A face made of β-strands poses an awkward chemical problem. Here, aromatic and branched hydrophobic side chains lay among charged ones, so a partner had to cover oily surface without stranding polar groups away from water. The target was a cupin domain-containing protein from Bacteroidota, and the partner was an 85-residue helical minibinder.

Target sequence: MSKFLKNLCSQERNISLNSQFKITTLLFLCLMGCKNKTTIPDPLQAGWNNQSVCVVVEDNPKIRVLKCTFPPGVGHERHYHAAHFGYTIKGSKFRIKDTTGTREIDVPTGTEFYNEGIEWHEVLNIGDSIAEFLIIEPKTNSDK

Starting binder: GQQQQQQNKSLEKILKMMMAAKKIMEAIEEIIKDPANNNLSPETFELLKEFLEKLKKYYRRLKRLAGKKASSKGDKKILEIMAAF

Predicted complex (target, then binder):
């Protein structure tokens, strides 16, 4: 219960036995509320300083294609990715923050990548050039 | 041992990436096959065609990587970018 529920906002609710019934009901509602409160936006919904950084290139029953653009000093605030294929149209240097910490990497122009999903990350263009990415999300159920 | 187990995990990741790339190529091919029925603008049609060629190149690179050890600086950079994006 302790470590598993830390990410579900229930670890900090240390409650006496006498109120456990009401707190169990409240914990269930809190878990639903924490899930709703911690619903992380997708790449299109998330932006930078209240501005979108991605535009829809294609959206049909089979795929969604986004083009995401990051001038120097612009990033993408915390967001998740479902399974996706990516292409670096124009590269730059990026600072990446995720569950494992923060790191800086050079992302070369023309790099292709695939990821089965990202729970969340935040990225920042710390280089001197505009970065652009193409992100392709399949809409069919992924085979794992 | 551990060394063989780590090599098997790396190959498994590459094979999964190849399957995902192939699924995406097939989805794009299906869409561009019938652009009128899929309401593709001429710009979107050309973009998807160009991207499909890049996916084919990516697939061939993964196939080469699956056939040998990931030992070059280029191979390490690919793995680093995959972990970040």
């Amino acid at each position: 219960m302790s470590k598993f529920l830390k990410n579900l906002c229930s670890q900090e609710r240390n409650i006496s036995l006498n109120s456990q019934f009401k707190i169990t009901t409240l914990l269930f509602l809190c878990l639903m509320g924490c899930k709703n409160k911690t619903t992380i936006p997708d790449p299109l919904q998330a932006g930078w300083n209240n501005q979108s950084v991605c535009v829809v290139v294609e959206d049909n029953p089979k795929i969604r294609v986004l083009k995401c653009t990051f001038p120097p000093g612009v990033g993408h605030e915390r967001h998740y990715h479902a399974a996706h294929f990516g292409y670096t149209i124009k590269g730059s240097k990026f600072r990446i923050k995720d569950t494992t910490g923060t790191r800086e990497i050079d992302v070369p122009t023309g790099t292709e990548f695939y990821n089965e999903g990202i729970e969340w990350h935040e990225v920042l263009n710390i280089g001197d050039s505009i970065a652009e990415f193409l992100i392709i999300e399949p809409k069919t159920n992924s085979d794992k | 041992g551990q060394q063989q187990q780590q090599q098997n995990k790396s190959l498994e990741k590459i094979l999964k990436m190849m399957m995902a790339a192939k699924k995406i190529m097939e989805a794009i091919e299906e869409i561009i096959k019938d652009p009128a029925n899929n309401n593709l603008s001429p710009e979107t049609f050309e973009l998807l065609k160009e991207f499909l060629e890049k996916l084919k190149k990516y697939y061939r690179r993964l196939k080469r990587l699956a056939g040998k050890k990931a030992s070059s600086k280029g191979d390490k950079k690919i793995l680093e970018i995959m972990a970040a994006f």

Every structure and every change in binding described here was computed, not measured.

At the start, the binder's first two helices lay against the target's I63, F85, Y87, Y114 and I136, with salt bridges to its K62 and E116. Each candidate was made from the running best and compared with it.

## Candidate 1: position 77

With K77->M, predicted binding held steady. This position in the binder's third helix made no lasting contact with the target as either lysine or methionine. Trading a charge for a hydrophobic side chain probably mattered little with nothing to touch, and the starting design remained the running best.

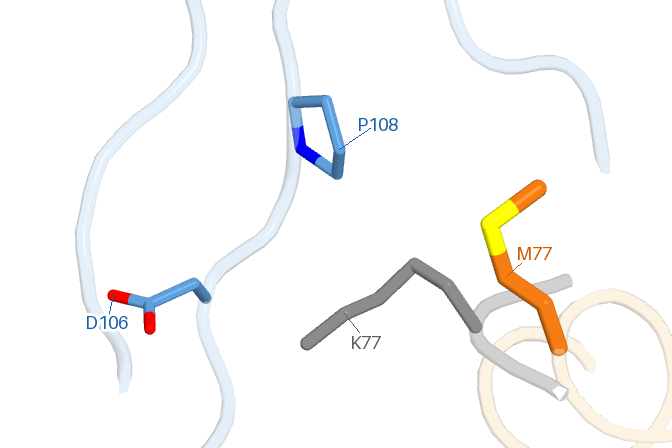
K77->M near the target's D106 and P108, with the old side chain in gray, the new one in orange and target residues in blue. Throughout, dashed lines are the polar contacts of just the one model drawn; only those that persist from model to model count as bonds in the text.

## Candidate 2: position 44

The change was T44->V, and the binder's modeled hold was neither tighter nor looser. In the second helix, threonine had only grazed the target's V57, whereas valine settled against it. Replacing a hydroxyl with a methyl suited that hydrophobic neighbor, but brought no evident gain and was not kept.

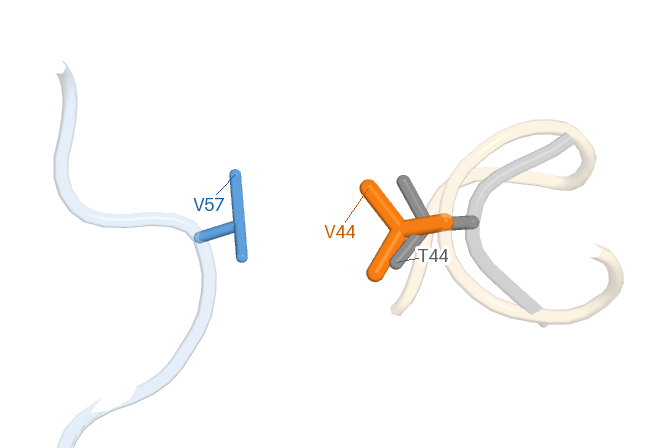
T44->V beside the target's V57, with the old binder superimposed on the new model.

## Candidate 3: position 55

When L55->A was made, predicted binding stayed put. Leucine in the second helix had rested on the target's F85, while alanine merely brushed the target's E112. Elsewhere, the binder's T44 moved into contact with the target's V57. The leucine seemed dispensable, but removing it offered no advantage, so it stayed.

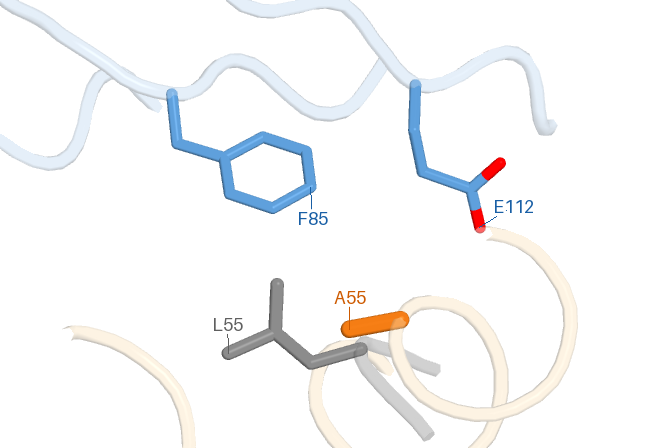
L55->A with the target's F85 and E112.

## Candidate 4: position 55

The modeled complex suggested that L55->F did not change binding. Phenylalanine kept the contact with the target's F85 and also reached its E112. With both a smaller and a larger side chain tolerated, this position appeared indifferent to nonpolar bulk. The running best was unchanged.

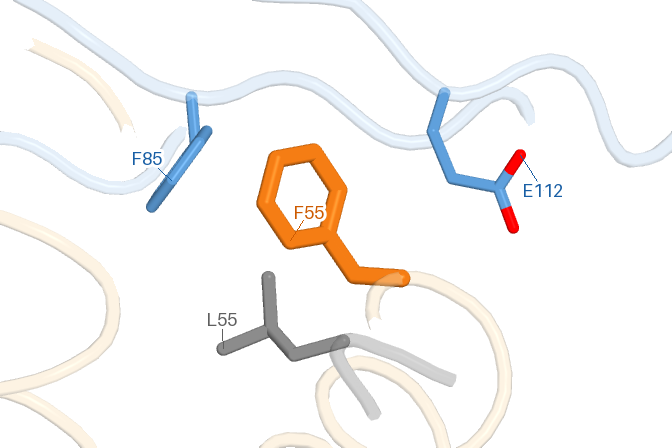
L55->F with the target's F85 and E112.

## Candidate 5: position 47

With L47->K, predicted binding weakened. This second-helix leucine had no persistent target contact, and the lysine variant could not be placed on the target with confidence, so contacts did not explain the loss. A charge may have been unwelcome near the target's hydrophobic V57, or may have disturbed the binder's own packing. Leucine was retained.

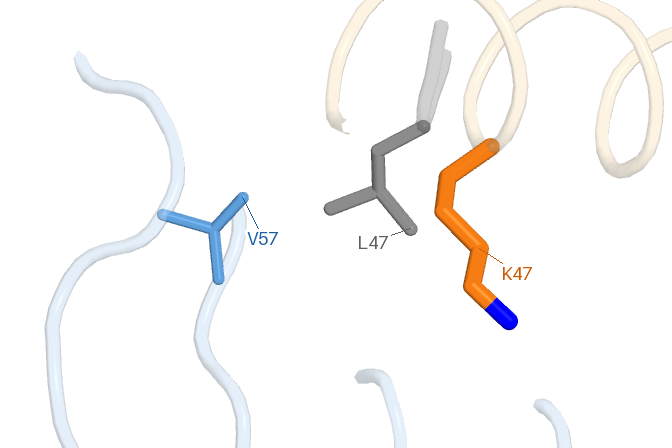
L47->K near the target's V57.

## Candidate 6: position 54

K54->Y left the binder with a looser predicted hold. Lysine in the second helix had lain against the ring of the target's Y87. Tyrosine might have offered ring-to-ring contact, but no reliable arrangement of the complex emerged. Its bulk could have been hard to accommodate, though that was only a guess. The mutation was dropped.

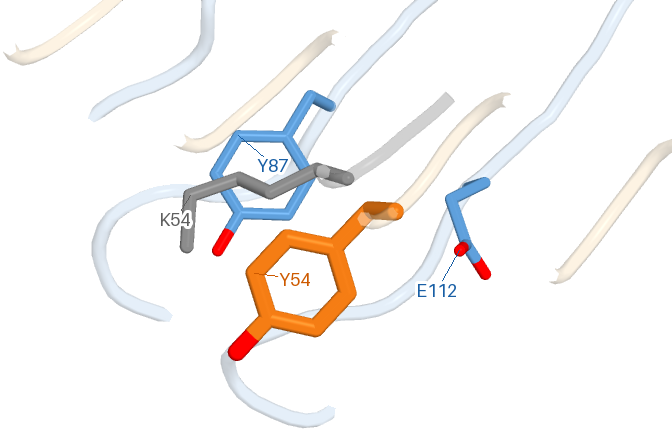
K54->Y with the target's Y87 and E112.

## Candidate 7: position 20

When A20->G was made, predicted binding went up. Alanine in the first helix had pressed on the target's Y114, which glycine only skimmed. However, the binder's I24 now reached Y114, and its L48 met the target's I63. Glycine usually costs a helix some stability, but losing the methyl may have let larger side chains seat better. This became the running best.

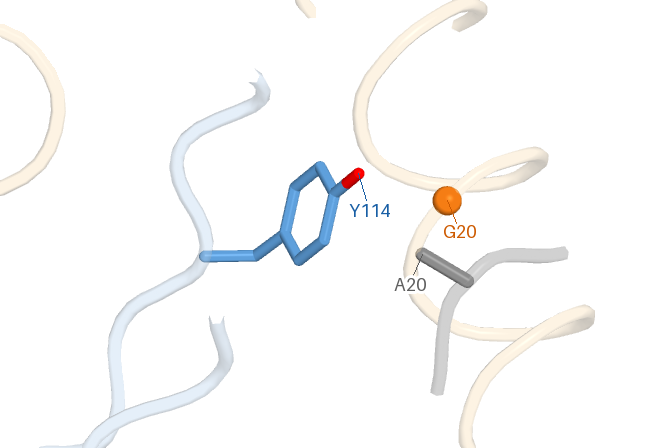
A20->G beside the target's Y114.

## Candidate 8: position 48

The model suggested that L48->F loosened binding relative to the new running best. Leucine in the second helix had nestled against the target's I63. Phenylalanine lay against the target's E58 and V65 instead, and the binder's T44 lost its contact with E58. The rigid ring probably fitted this spot less well than a branched chain, and it was not kept.

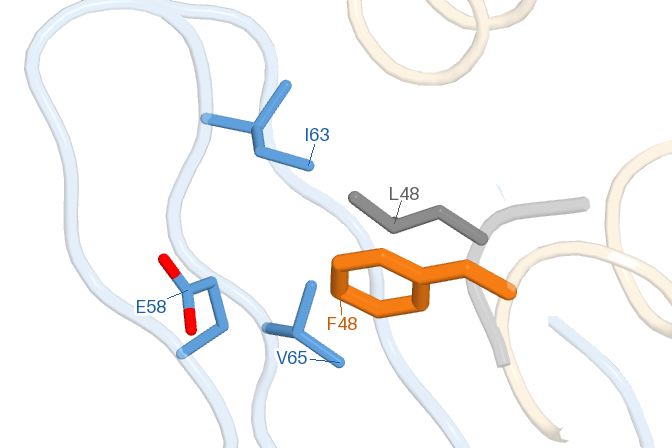
L48->F among the target's E58, I63 and V65.

## Candidate 9: position 44

With T44->H, modeled binding weakened. In the running best, threonine sat against the target's E58, while histidine touched the target's V57 instead. Valine had contacted V57 without penalty, so that contact alone was an unlikely culprit. The larger, polar ring may have suited the spot less well than a compact, branched side chain. Threonine stayed.

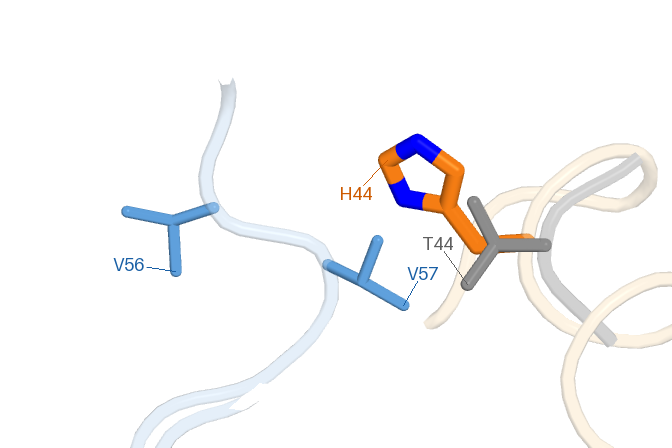
T44->H near the target's V56 and V57, with the old binder superimposed on the new model.

## Candidate 10: position 54

The change was K54->H, and the predicted hold was tighter. Histidine preserved lysine's contact with the target's Y87, added one with its F85 and formed a hydrogen bond to its E112. Meanwhile, the binder's I24 gained contact with the target's I136, and the binder's F51 left Y87.

A small ring with polar nitrogens plausibly served both the aromatic and the acidic neighbors. The earlier tyrosine result suggested that a ring alone was not enough, although it came from a binder without G20. The running best now carried A20->G/K54->H.

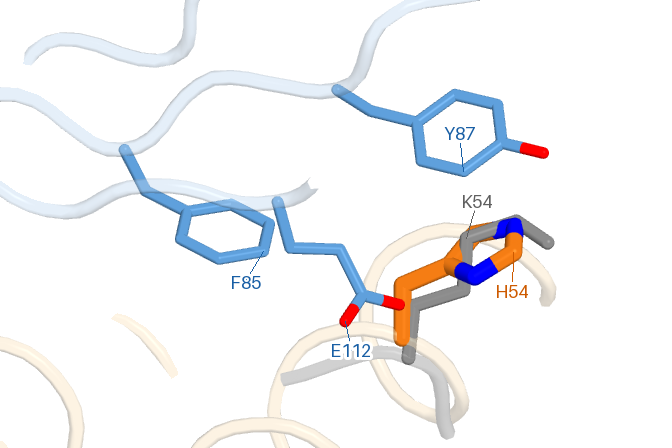
K54->H among the target's F85, Y87 and E112.

## Candidate 11: position 58

When Y58->I was made, predicted binding fell sharply. This second-helix tyrosine had spanned the target's F85, E112, F113 and Y114, and was hydrogen-bonded to the backbone of Y114. Isoleucine reached only F85 and E112. The binder's I24 also lost the target's H84 and Y114, and the binder's H54 lost F85.

New contacts elsewhere, including the binder's M82 against the target's F113, did not compensate. A short, branched side chain apparently could not replace the broad ring, and the mutation was discarded.

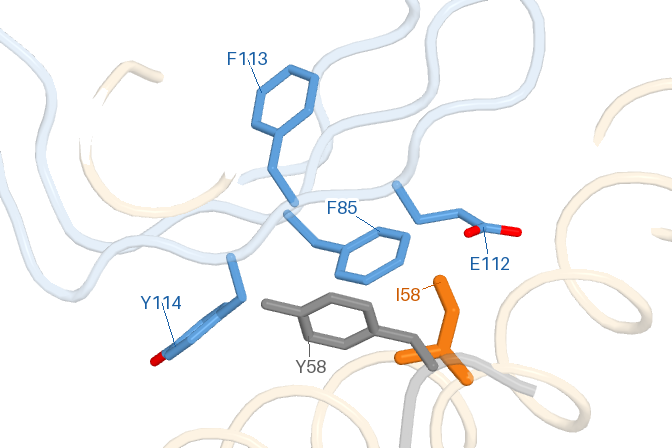
Y58->I with the target's F85, E112, F113 and Y114.

## Candidate 12: position 58

The modeled complex suggested that Y58->F tightened binding greatly. Phenylalanine covered the same target residues as tyrosine, but without the hydrogen bond. The binder's E50 now touched and hydrogen-bonded to the target's Y87, and the binder's F51 returned to that ring. Some interactions disappeared: the binder's I24 left the target's I136, and the backbones of its M82 and A84 lost hydrogen bonds to the target's N115 and H121, respectively.

Taken with the isoleucine result, this pointed to the ring as the valuable part. The hydroxyl may have cost more to strip of water than its bond repaid, or constrained how the helix sat. The running best became A20->G/K54->H/Y58->F.

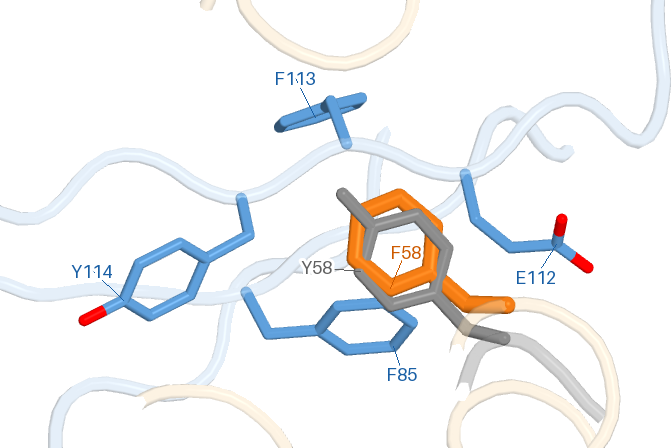
Y58->F with the target's F85, E112, F113 and Y114.

## Candidate 13: position 57

With K57->R, computed binding held steady. Either side chain formed a salt bridge from the second helix to the target's E112. A positive charge seemed to serve equally well in both forms, and lysine was retained.

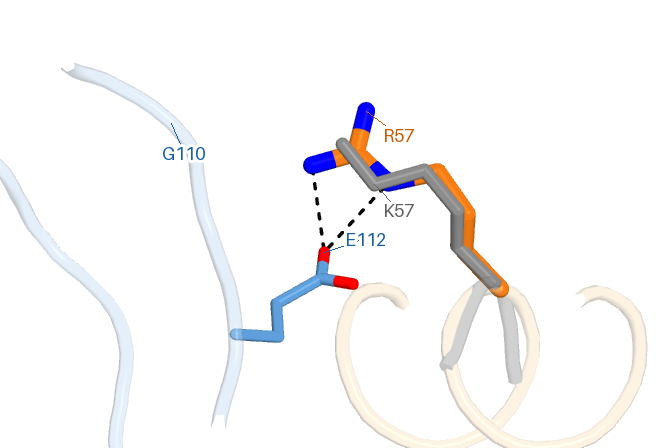
K57->R with the target's G110 and E112.

## Candidate 14: position 83

A83->Q made the modeled hold neither tighter nor looser. This third-helix residue hydrogen-bonded to the target's N115 through its own backbone, before and after the mutation. That probably explained why a longer, polar side chain made little difference. Alanine stayed.

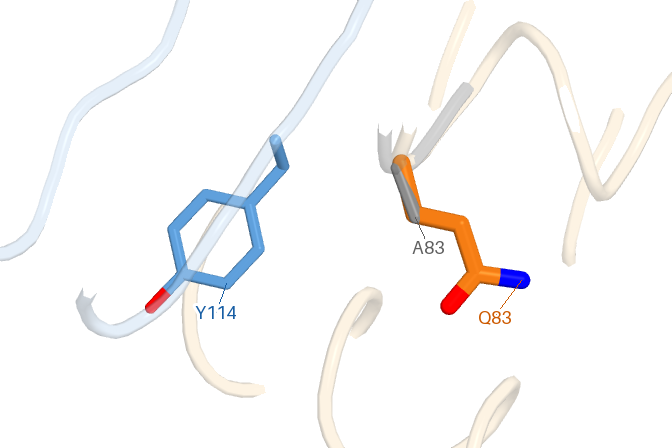
A83->Q near the target's Y114.

## Candidate 15: position 44

When T44->I was made, predicted binding stayed put. Threonine by now both touched and hydrogen-bonded to the target's E58. Isoleucine gave up the bond, kept the contact and also reached the target's V57. The polar loss and hydrophobic gain may have roughly canceled, and the running best stood.

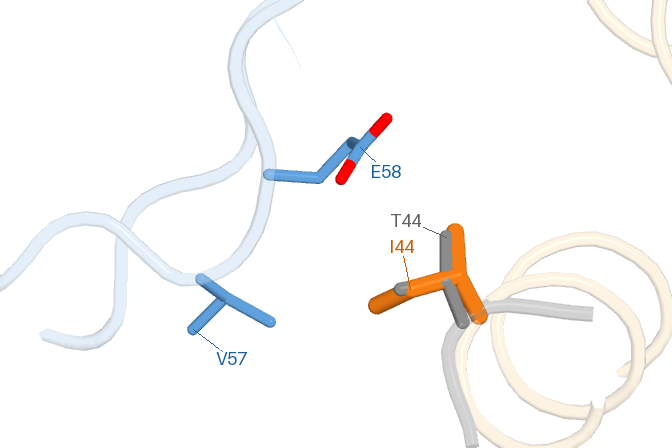
T44->I with the target's V57 and E58.

## Candidate 16: position 70

The model suggested that A70->G did not change binding. Neither residue in this binder loop had a sustained contact with the target, so any added flexibility apparently mattered little. The mutation was not carried forward.

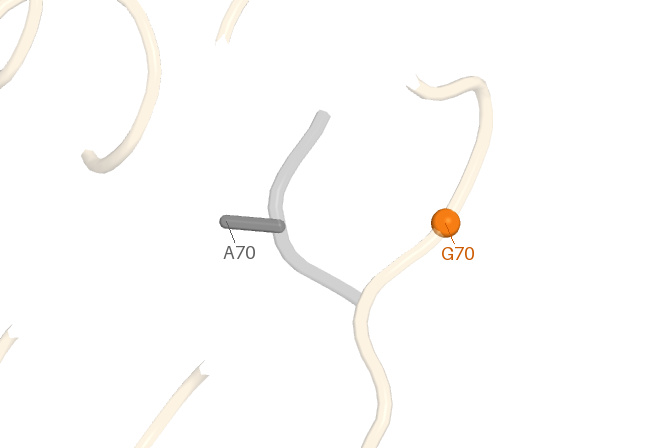
A70->G, with the old binder superimposed on the new model and no target residue close enough to draw.

## What the target favored

The overall best was candidate 12, carrying A20->G/K54->H/Y58->F. It was predicted to bind far better than the starting design, with a confidently modeled interface.

Final binder: GQQQQQQNKSLEKILKMMMGAKKIMEAIEEIIKDPANNNLSPETFELLKEFLEHLKKFYRRLKRLAGKKASSKGDKKILEIMAAF

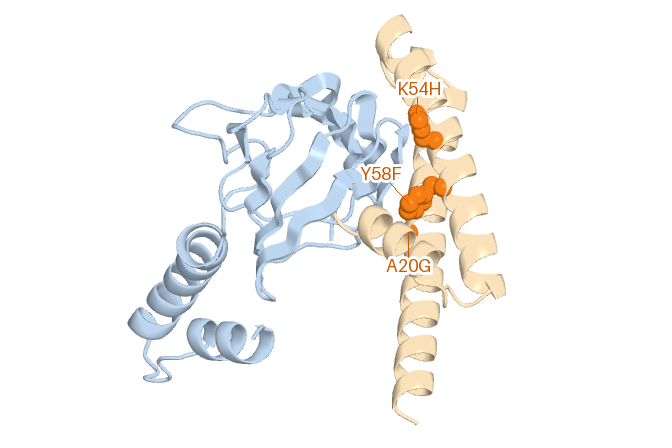
The whole final complex, with the target in pale blue, the binder in pale orange and side chains that differ from the start as orange spheres.

The predictions favored hydrophobic coverage around the target's F85. Binder position 58 did best with phenylalanine stretching across to the target's F113 and Y114. Position 54 favored histidine, which combined contact with the target's F85 and Y87 with a hydrogen bond to its E112. In the first helix, glycine at 20 appeared to leave room for I24 to meet the target's Y114, and in the second, leucine at 48 suited the target's I63.

Other contacts were modeled but never tested by mutation. The binder's F51 lay against the target's V65, F85, Y87 and L134 through I136, and the binder's own F85 reached another hydrophobic patch that included the target's F94, I96 and V123. The binder's E30, E50 and E80 made polar links to the target's K62, Y87 and R103, respectively.

There was latitude at binder position 55 for small or large nonpolar residues, at 57 for either lysine or arginine, and at 44 for threonine, valine or isoleucine. The predictions argued against lysine at 47, bulky rings at 44 or 48, tyrosine at 54 and, most strongly, giving up the aromatic ring at 58.